# A nanobody against an immunity protein 63 domain

A phenylalanine stands out from a helix in the middle of this site, with greasy and charged side chains around it. The target is an immunity protein 63 domain-containing protein from Chryseotalea sp. WA131a, and the binder is a nanobody. All structures and binding effects here are computed, and none has been measured.

Target sequence: MPTLNPDDLQKRLVTKLRKVNGDIELLPEINHSNDFAKPFIELDGHGYNYVCRERGEEIFRKMPFDIDELLYEVFDNLTFEMATKWEVQNRKENEDFRLQLFAKQVDLMTTINADFGQRINNKLQRILKFQPLTS

Starting nanobody: QVQLQESGGGSVQAGGSLRLSCVASGSISGINLVDWYRQAPGKQRELVAGILSSGTTVYGDFVKGRFTISRDNAKNTVYLQMDSLKPEDTAVYYCAALSKGYDNAIDYYWGHGTQVTVSS

Modelled complex:
């Protein structure tokens, strides 16, 4: 199907964010870049773009093929931010910080969408295989 | 790949103020959090304040409104304004940064620390 219009996209983002009680300020802007490393959404003739720029340099551009893949990419980023905030406030000094951070991100993503939870968990387990826990 | 340099530490009388600076350099595009920790001799390191890429701030419980974290993105600098300082605030203050790299590698980088001494 065609790309959602900005208003409908915004509603989808808000609905998902509310499931995890996230601050509305975390949401990416649509069709507006602030160039300060906050990812934003760009809607164009090719569909969805999830873009991050800093000082005029494009740090990444992801081109999700549909709304569900866009939402996954957006909430991967947002739940990482939320999990980071939570982990810093709940850090256990005798433990690799990634243990709590990853568990929290999986919980948040699962709450948003069960498939998102499974996908993010698989990604995070691959990271741990490459960078094993240190304590 | 991220280097952090703290400055602004020193000696001050109780009730005084100091402003700490943390300048980040290197591969800074992936930084998601910059925070300040402190460690007094014989004590565990504790969170003072943090600022996330979203601009959201967090503070340790002992801060109680006395410290303010802020950032200047143009200078890649994070500040810790410390007011109403107490002798209990005497410690080495460390800047730290959490980075999520291009390959989704997640690392924490630490500065060398700056000494803050508060005398009564």
């Amino acid at each position: 199907m065609p790309t959602l219009n900005p208003d409908d996209l915004q509603k989808r983002l808000v609905t998902k964010l509310r499931k995890v009680n996230g601050d509305i300020e975390l949401l990416p802007e649509i069709n507006h870049s602030n160039d300060f490393a906050k990812p934003f959404i760009e809607l164009d003739g090719h569909g969805y773009n999830y873009v991050c720029r800093e000082r005029g340099e494009e740090i990444f551009r992801k081109m999700p093929f549909d709304i569900d893949e866009l939402l996954y990419e957006v909430f991967d980023n947002l739940t990482f931010e939320m999990a980071t905030k939570w982990e810093v406030q709940n850090r256990k000094e005798n433990e690799d910080f990634r243990l709590q951070l990853f568990a929290k991100q999986v919980d948040l993503m699962t709450t948003i969408n069960a498939d998102f939870g499974q996908r993010i968990n698989n990604k995070l387990q691959r990271i741990l295989k490459f960078q094993p826990l240190t304590s | 790949q991220v280097q952090l340099q703290e400055s602004g530490g020193g000696s001050v009388q109780a009730g005084g103020s100091l402003r700490l600076s943390c300048v980040a350099s290197g591969s800074i595009s992936g930084i998601n959090l910059v925070d300040w920790y402190r460690q007094a001799p014989g004590k565990q390191r504790e969170l003072v304040a943090g600022i996330l890429s979203s601009g959201t701030t967090v503070y340790g419980d002992f801060v109680k409104g006395r410290f303010t974290i802020s950032r200047d993105n143009a200078k890649n600098t994070v500040y810790l304004q410390m007011d109403s300082l107490k002798p209990e605030d005497t410690a080495v203050y460390y800047c730290a940064a959490l980075s999520k790299g291009y390959d989704n590698a997640i690392d924490y980088y630490w500065g060398h620390g700056t000494q803050v001494t508060v005398s009564s």

Numbering runs sequentially along each chain, without an antibody scheme. Each design is built from the current lead, initially the starting nanobody, and compared with it. Replacements are always in the binder.

## The loops around target F80

Binder I106, in CDR3, lies against target F80, F97, R98 and F102, and its backbone hydrogen-bonds to Q131. What does I106P do?

Prediction: It is expected to hurt. Proline keeps only F80, and binder N104 loses target I127. In this pose, the ring probably cannot reach as far as isoleucine.

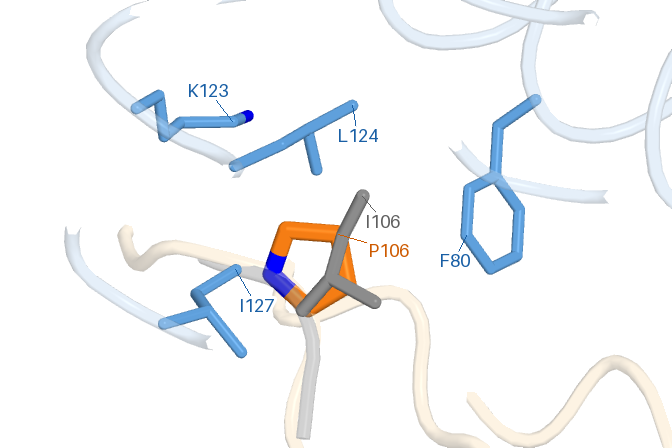
I106P near target F80, K123, L124 and I127, with the old side chain gray, the new one orange and target residues blue. Here and below, any dashes link polar atoms that lie close in one sampled model; the description keeps to bonds found in a majority of the models.

Binder S29, in CDR1, grazes target E54 and I59. K100, in CDR3, forms a salt bridge with target D76 and rests on F80, close to the like-charged K123. How does S29Y with K100F fare?

Prediction: The calculation strongly disfavors the pair and finds no reliable pose. Phenylalanine cannot keep the salt bridge, but either replacement could be responsible.

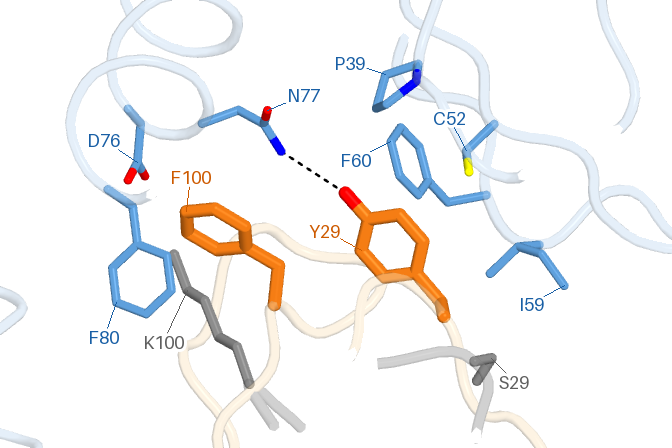
S29Y and K100F with target I59, F60, D76 and F80.

Binder N32 (CDR1) touches target F80, L52 (CDR2) touches E81, T84 and K85, and L98 (CDR3) touches F80 and F97. What follows from N32L, L52R and L98I?

Prediction: They are predicted to destabilize the complex greatly, leaving its arrangement uncertain. Arginine near target K85 might be repelled, though its effect is not isolated.

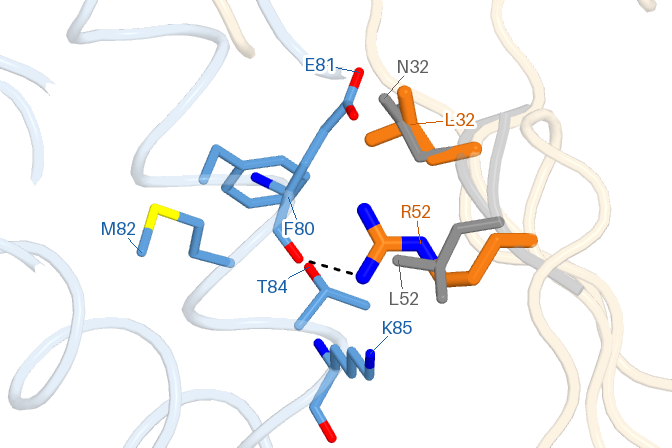
L52R and N32L beside target F80, E81, T84 and K85.

Binder I106 still sits among target F80, F97, R98 and F102. What about I106D?

Prediction: This design is predicted to bind far more weakly, with no dependable pose. Burying a carboxylate among aromatic rings is probably costly, even with an arginine nearby.

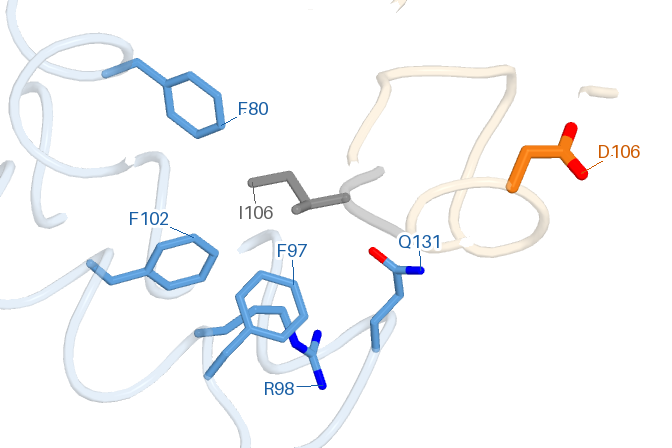
I106D overlaid on the earlier pose, with target F80, F97, R98 and F102.

## CDR1 and the base of CDR3

Binder S29 only brushes target E54 and I59, while Y108, in CDR3, hydrogen-bonds to target R91 and touches F97. What is the effect of S29F with Y108L?

Prediction: The pair is expected to help greatly, and this design becomes the current lead. F29 nestles against target C52, I59 and F60, and L108 meets F97 and L133. The pose shifts, bringing binder L33 onto target F97 and giving R91 a salt bridge with binder D35 in place of its tyrosine hydrogen bonds. Added hydrophobic burial is a plausible cause, but the credit cannot be divided.

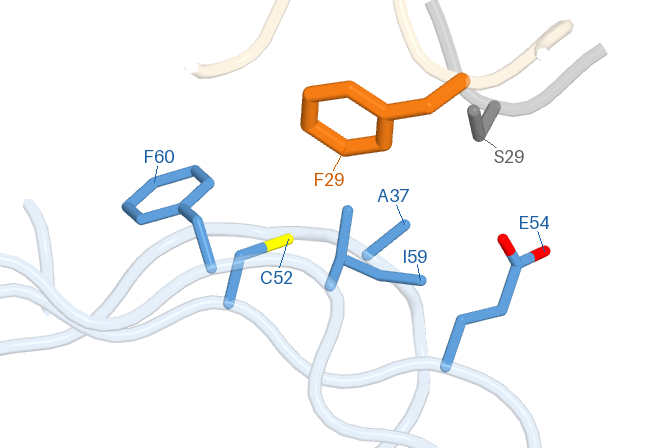
S29F among target C52, E54, I59 and F60.

In CDR1, binder L33 now contacts target T84, V88 and F97, and D35 pairs with R91. How do L33Q and D35G compare?

Prediction: Together they are predicted to be very harmful. The pose moves, glutamine keeps T84 and V88 but loses F97, and glycine makes no lasting contact. Losing either the greasy contact or the salt bridge could matter.

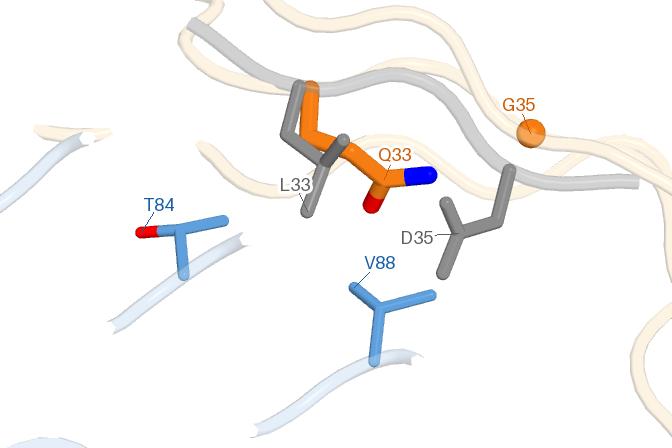
L33Q and D35G with target T84 and V88, the old binder overlaid on the new pose.

What happens with L33S alone, at the leucine touching target T84, V88 and F97?

Prediction: It is expected to hurt badly. Serine scarcely reaches T84, the binder shifts, and the salt bridge from D35 to target R91 disappears. The leucine probably both covers this patch and steadies the pose.

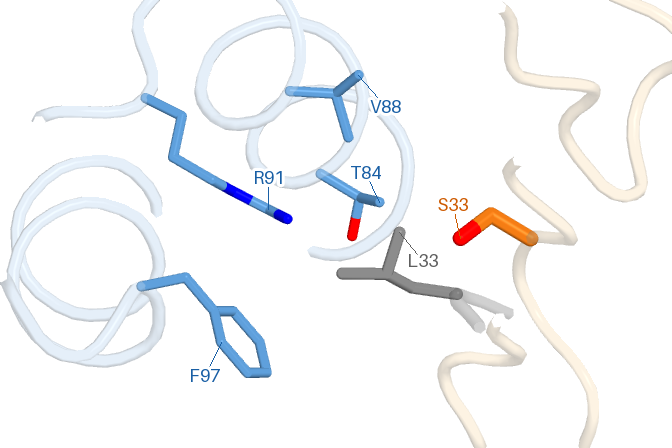
L33S facing target T84, V88, R91 and F97.

Besides L33 on that patch, binder Y102 (CDR3) touches target F60 and bonds through its backbone to K62, while L108 contacts F97 and L133. What do L33A, Y102I and L108Q do?

Prediction: The design is predicted to bind much more weakly. In a shifted pose, alanine only skims T84, isoleucine has no stable partner, and glutamine keeps F97 alone. The result echoes L33S, although all three may contribute.

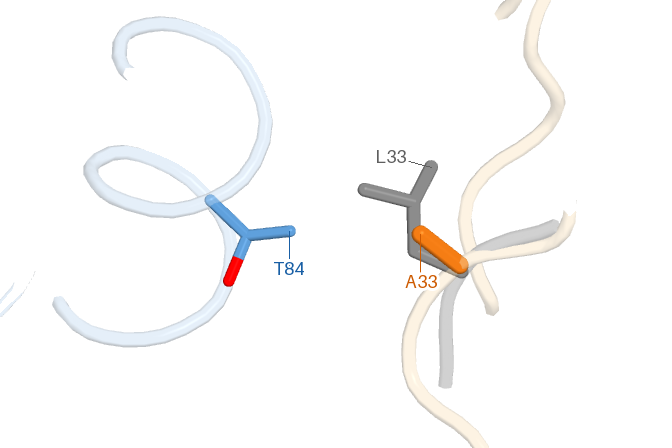
L33A near target T84, the old binder overlaid on the new pose.

## CDR3 and its CDR1 neighbors

Binder N104 hydrogen-bonds to target K62 and E73, and through its backbone to K123. I106 now touches target F80, F102 and I127. How does N104G with I106P fare?

Prediction: This combination is strongly disfavored by the calculation. Proline keeps the isoleucine's partners and adds L124, whereas glycine retains only the backbone bond. Lost side-chain hydrogen bonds or altered loop flexibility may be the cause.

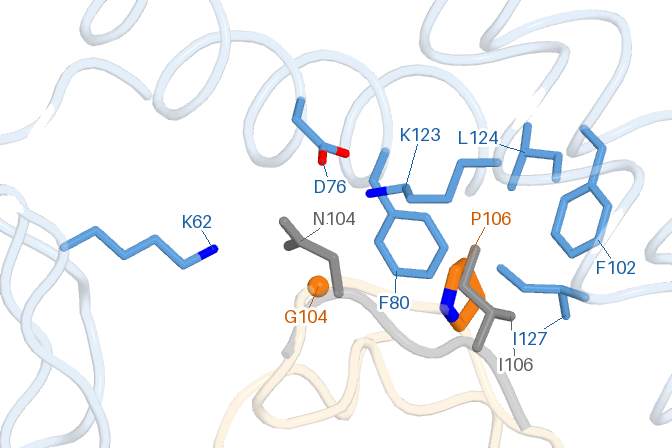
N104G and I106P with target K62, F80, F102, K123 and I127.

Binder L33 covers target T84, V88 and F97, I106 meets F80, F102 and I127, and D107 hydrogen-bonds to Q131. What comes of L33W, I106V and D107A?

Prediction: They are expected to hurt severely, and no trustworthy pose emerges. Tryptophan may be too bulky for the leucine's place, but it is not tested alone.

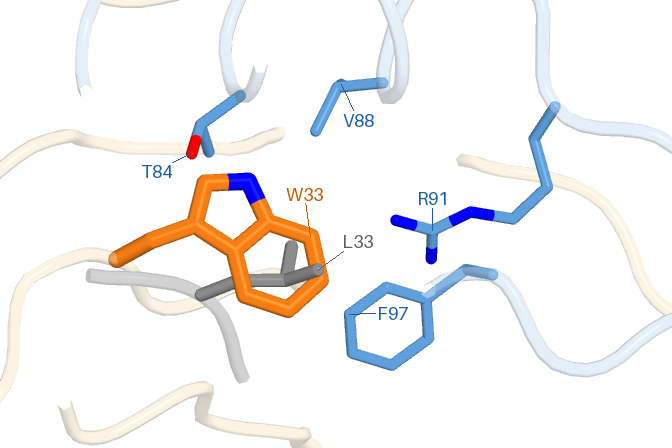
L33W beside target T84, V88, R91 and F97.

Binder L98 lies against target F80, F97 and R98. What does L98F do?

Prediction: It is predicted to destabilize the complex markedly. The ring keeps those partners and adds target L101 and F102, yet binder L108 loses F97 and binder Y102 loses its bond to K62. The larger side chain may crowd CDR3, so extra contacts need not mean a better fit.

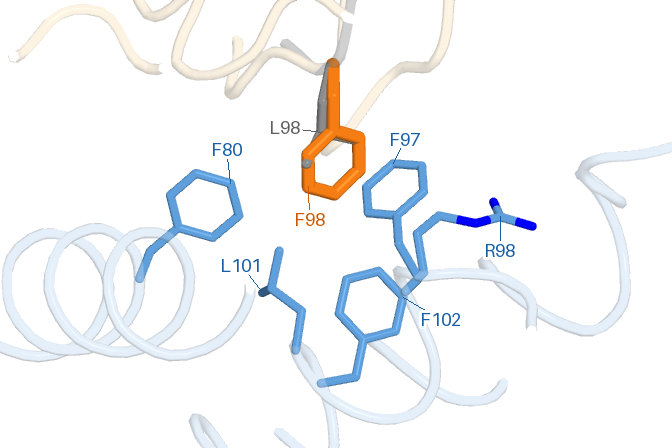
L98F among target F80, F97, R98, L101 and F102.

Binder L33 and L108 both touch target F97, and D107 bonds to Q131. How do L33S, D107L and L108Y compare with the current lead?

Prediction: The trio is predicted to be very harmful, and its pose is unresolved. L33S could suffice to explain this, so little is learned about the other two.

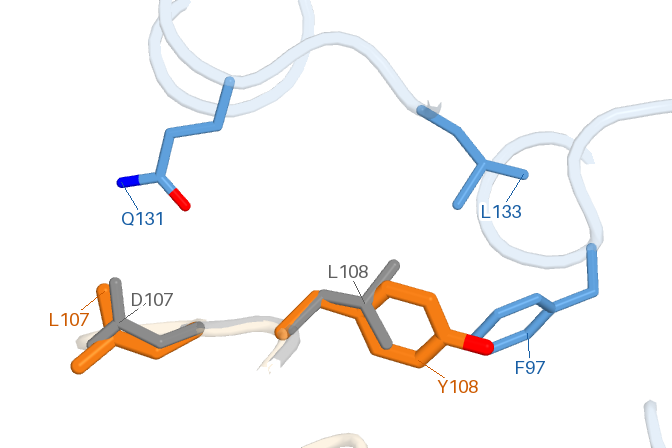
D107L and L108Y overlaid on the earlier pose, with target F97, Q131 and L133.

What does D107L do alone, replacing the aspartate that hydrogen-bonds to target Q131?

Prediction: This design is predicted to bind more tightly and becomes the current lead. Leucine settles against target F130 and Q131. Covering an aromatic ring seems worth more here than the hydrogen bond, and a replacement from a losing combination can evidently gain on its own.

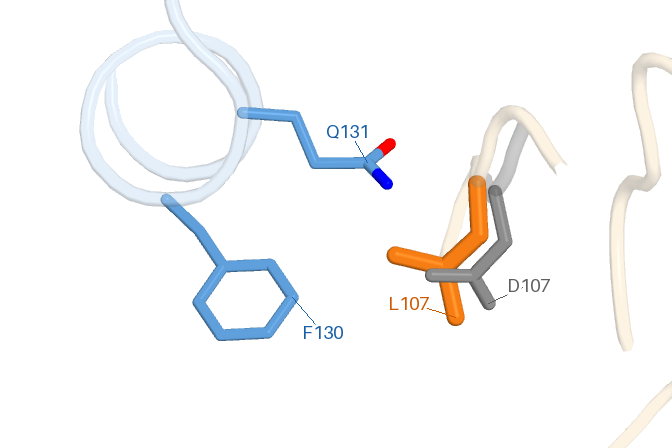
D107L next to target F130 and Q131.

Binder N32 touches target F80, D35 pairs with R91, and Y102 contacts F60 and K62. What is the effect of N32I, D35I and Y102P?

Prediction: The calculation disfavors them heavily. I32 keeps F80, but neither I35 nor P102 holds a target contact. The pose shifts and binder L33 leaves target V88 and F97. The missing salt bridge is one suspect among several.

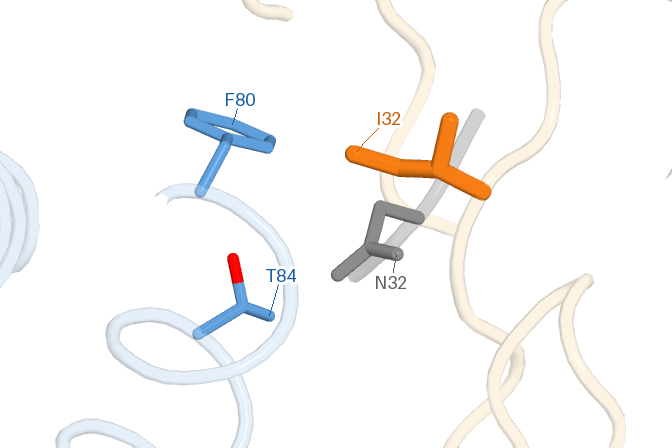
N32I near target F80 and T84.

Binder L108 rests on target F97, with a backbone hydrogen bond to Q131. How does L108N fare?

Prediction: It is expected to hurt a great deal. Asparagine makes only glancing contact with either, and binder L98 loses target R98. A polar amide is probably a poor cover for the F97 ring.

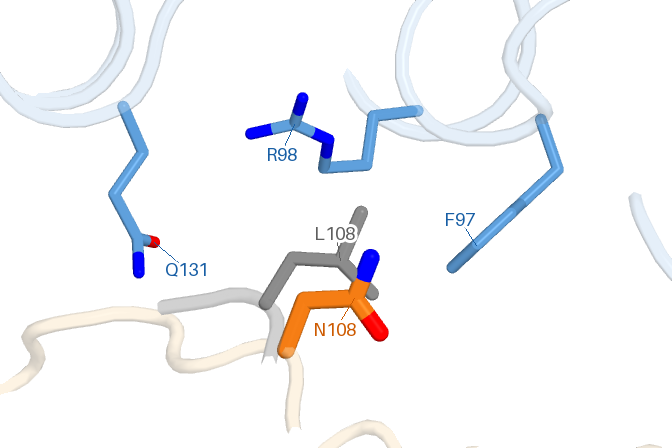
L108N with target F97, R98 and Q131.

## Around target E81 and N77

Binder G30, in CDR1, has no persistent contact. L52 touches target T84, K85 and V88, and I106 touches F80, F102 and I127. What follows from G30R, L52T and I106P?

Prediction: They are predicted to stabilize the complex, and all three enter the current lead. Arginine forms a salt bridge with target E81 and hydrogen-bonds to the backbone of A37. Threonine keeps T84 and V88, and proline keeps the isoleucine's partners. Binder F29 gains target P39 and N77, and N32 bonds to E81. The arginine's polar links may drive the gain, but no design isolates them, and proline may simply be tolerated in this pose.

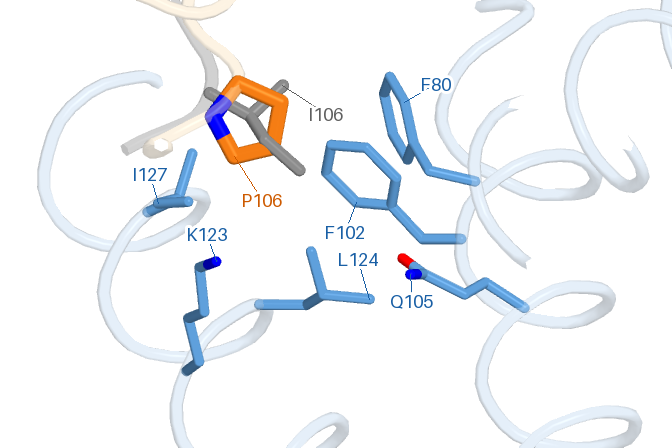
I106P among target F80, F102, L124 and I127.

Binder N104 now hydrogen-bonds to target D76 and N77, and through its backbone to K123. What does N104S do?

Prediction: It is predicted to be harmless but brings no clear gain, so N104 stays. Serine keeps the backbone bond and reaches target K62 instead, suggesting that one set of polar partners can substitute for another.

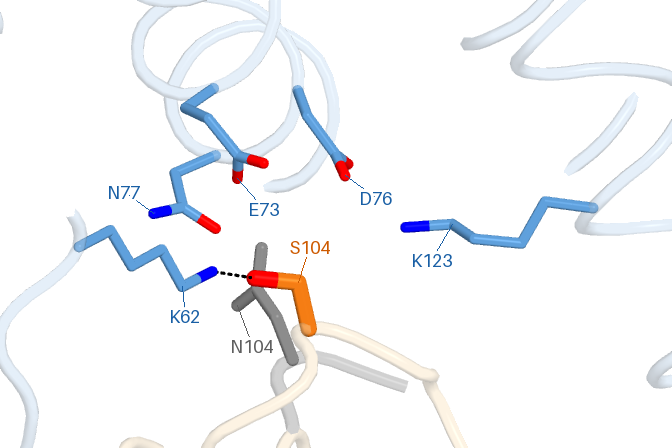
N104S with target K62, D76, N77 and K123.

## The whole interface

The best design carries S29F, G30R, L52T, I106P, D107L and Y108L. It is predicted to bind far more tightly than the starting nanobody, with a confidently modelled interface.

Final nanobody: QVQLQESGGGSVQAGGSLRLSCVASGSIFRINLVDWYRQAPGKQRELVAGITSSGTTVYGDFVKGRFTISRDNAKNTVYLQMDSLKPEDTAVYYCAALSKGYDNAPLLYWGHGTQVTVSS

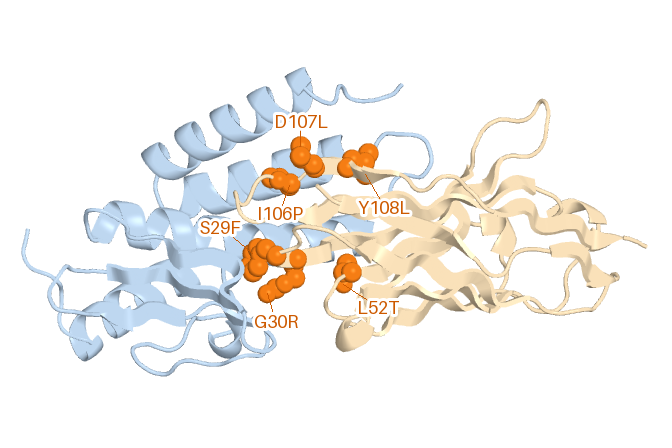
The final complex, with the target pale blue, the binder pale orange and the changed side chains as orange spheres.

The predictions favor moderately sized hydrophobic side chains over the target's aromatic rings. The firmest evidence is for leucines: binder L33 on target V88 and F97, L98 on F80 and F97, L107 on F130, and L108 on F97. Position 106 suits a nonpolar residue against target F80 and F102, with proline acceptable only in some settings. Binder F29 covers target I59 and F60, although its benefit is seen only in combination.

Around this core, the favored design matches charges, pairing binder R30 with target E81, D35 with R91, and K100 with D76, though none is tested alone. Position 104 accepts asparagine or serine. The predictions argue against small polar residues at binder positions 33 and 108, aspartate at 106, and phenylalanine at 98.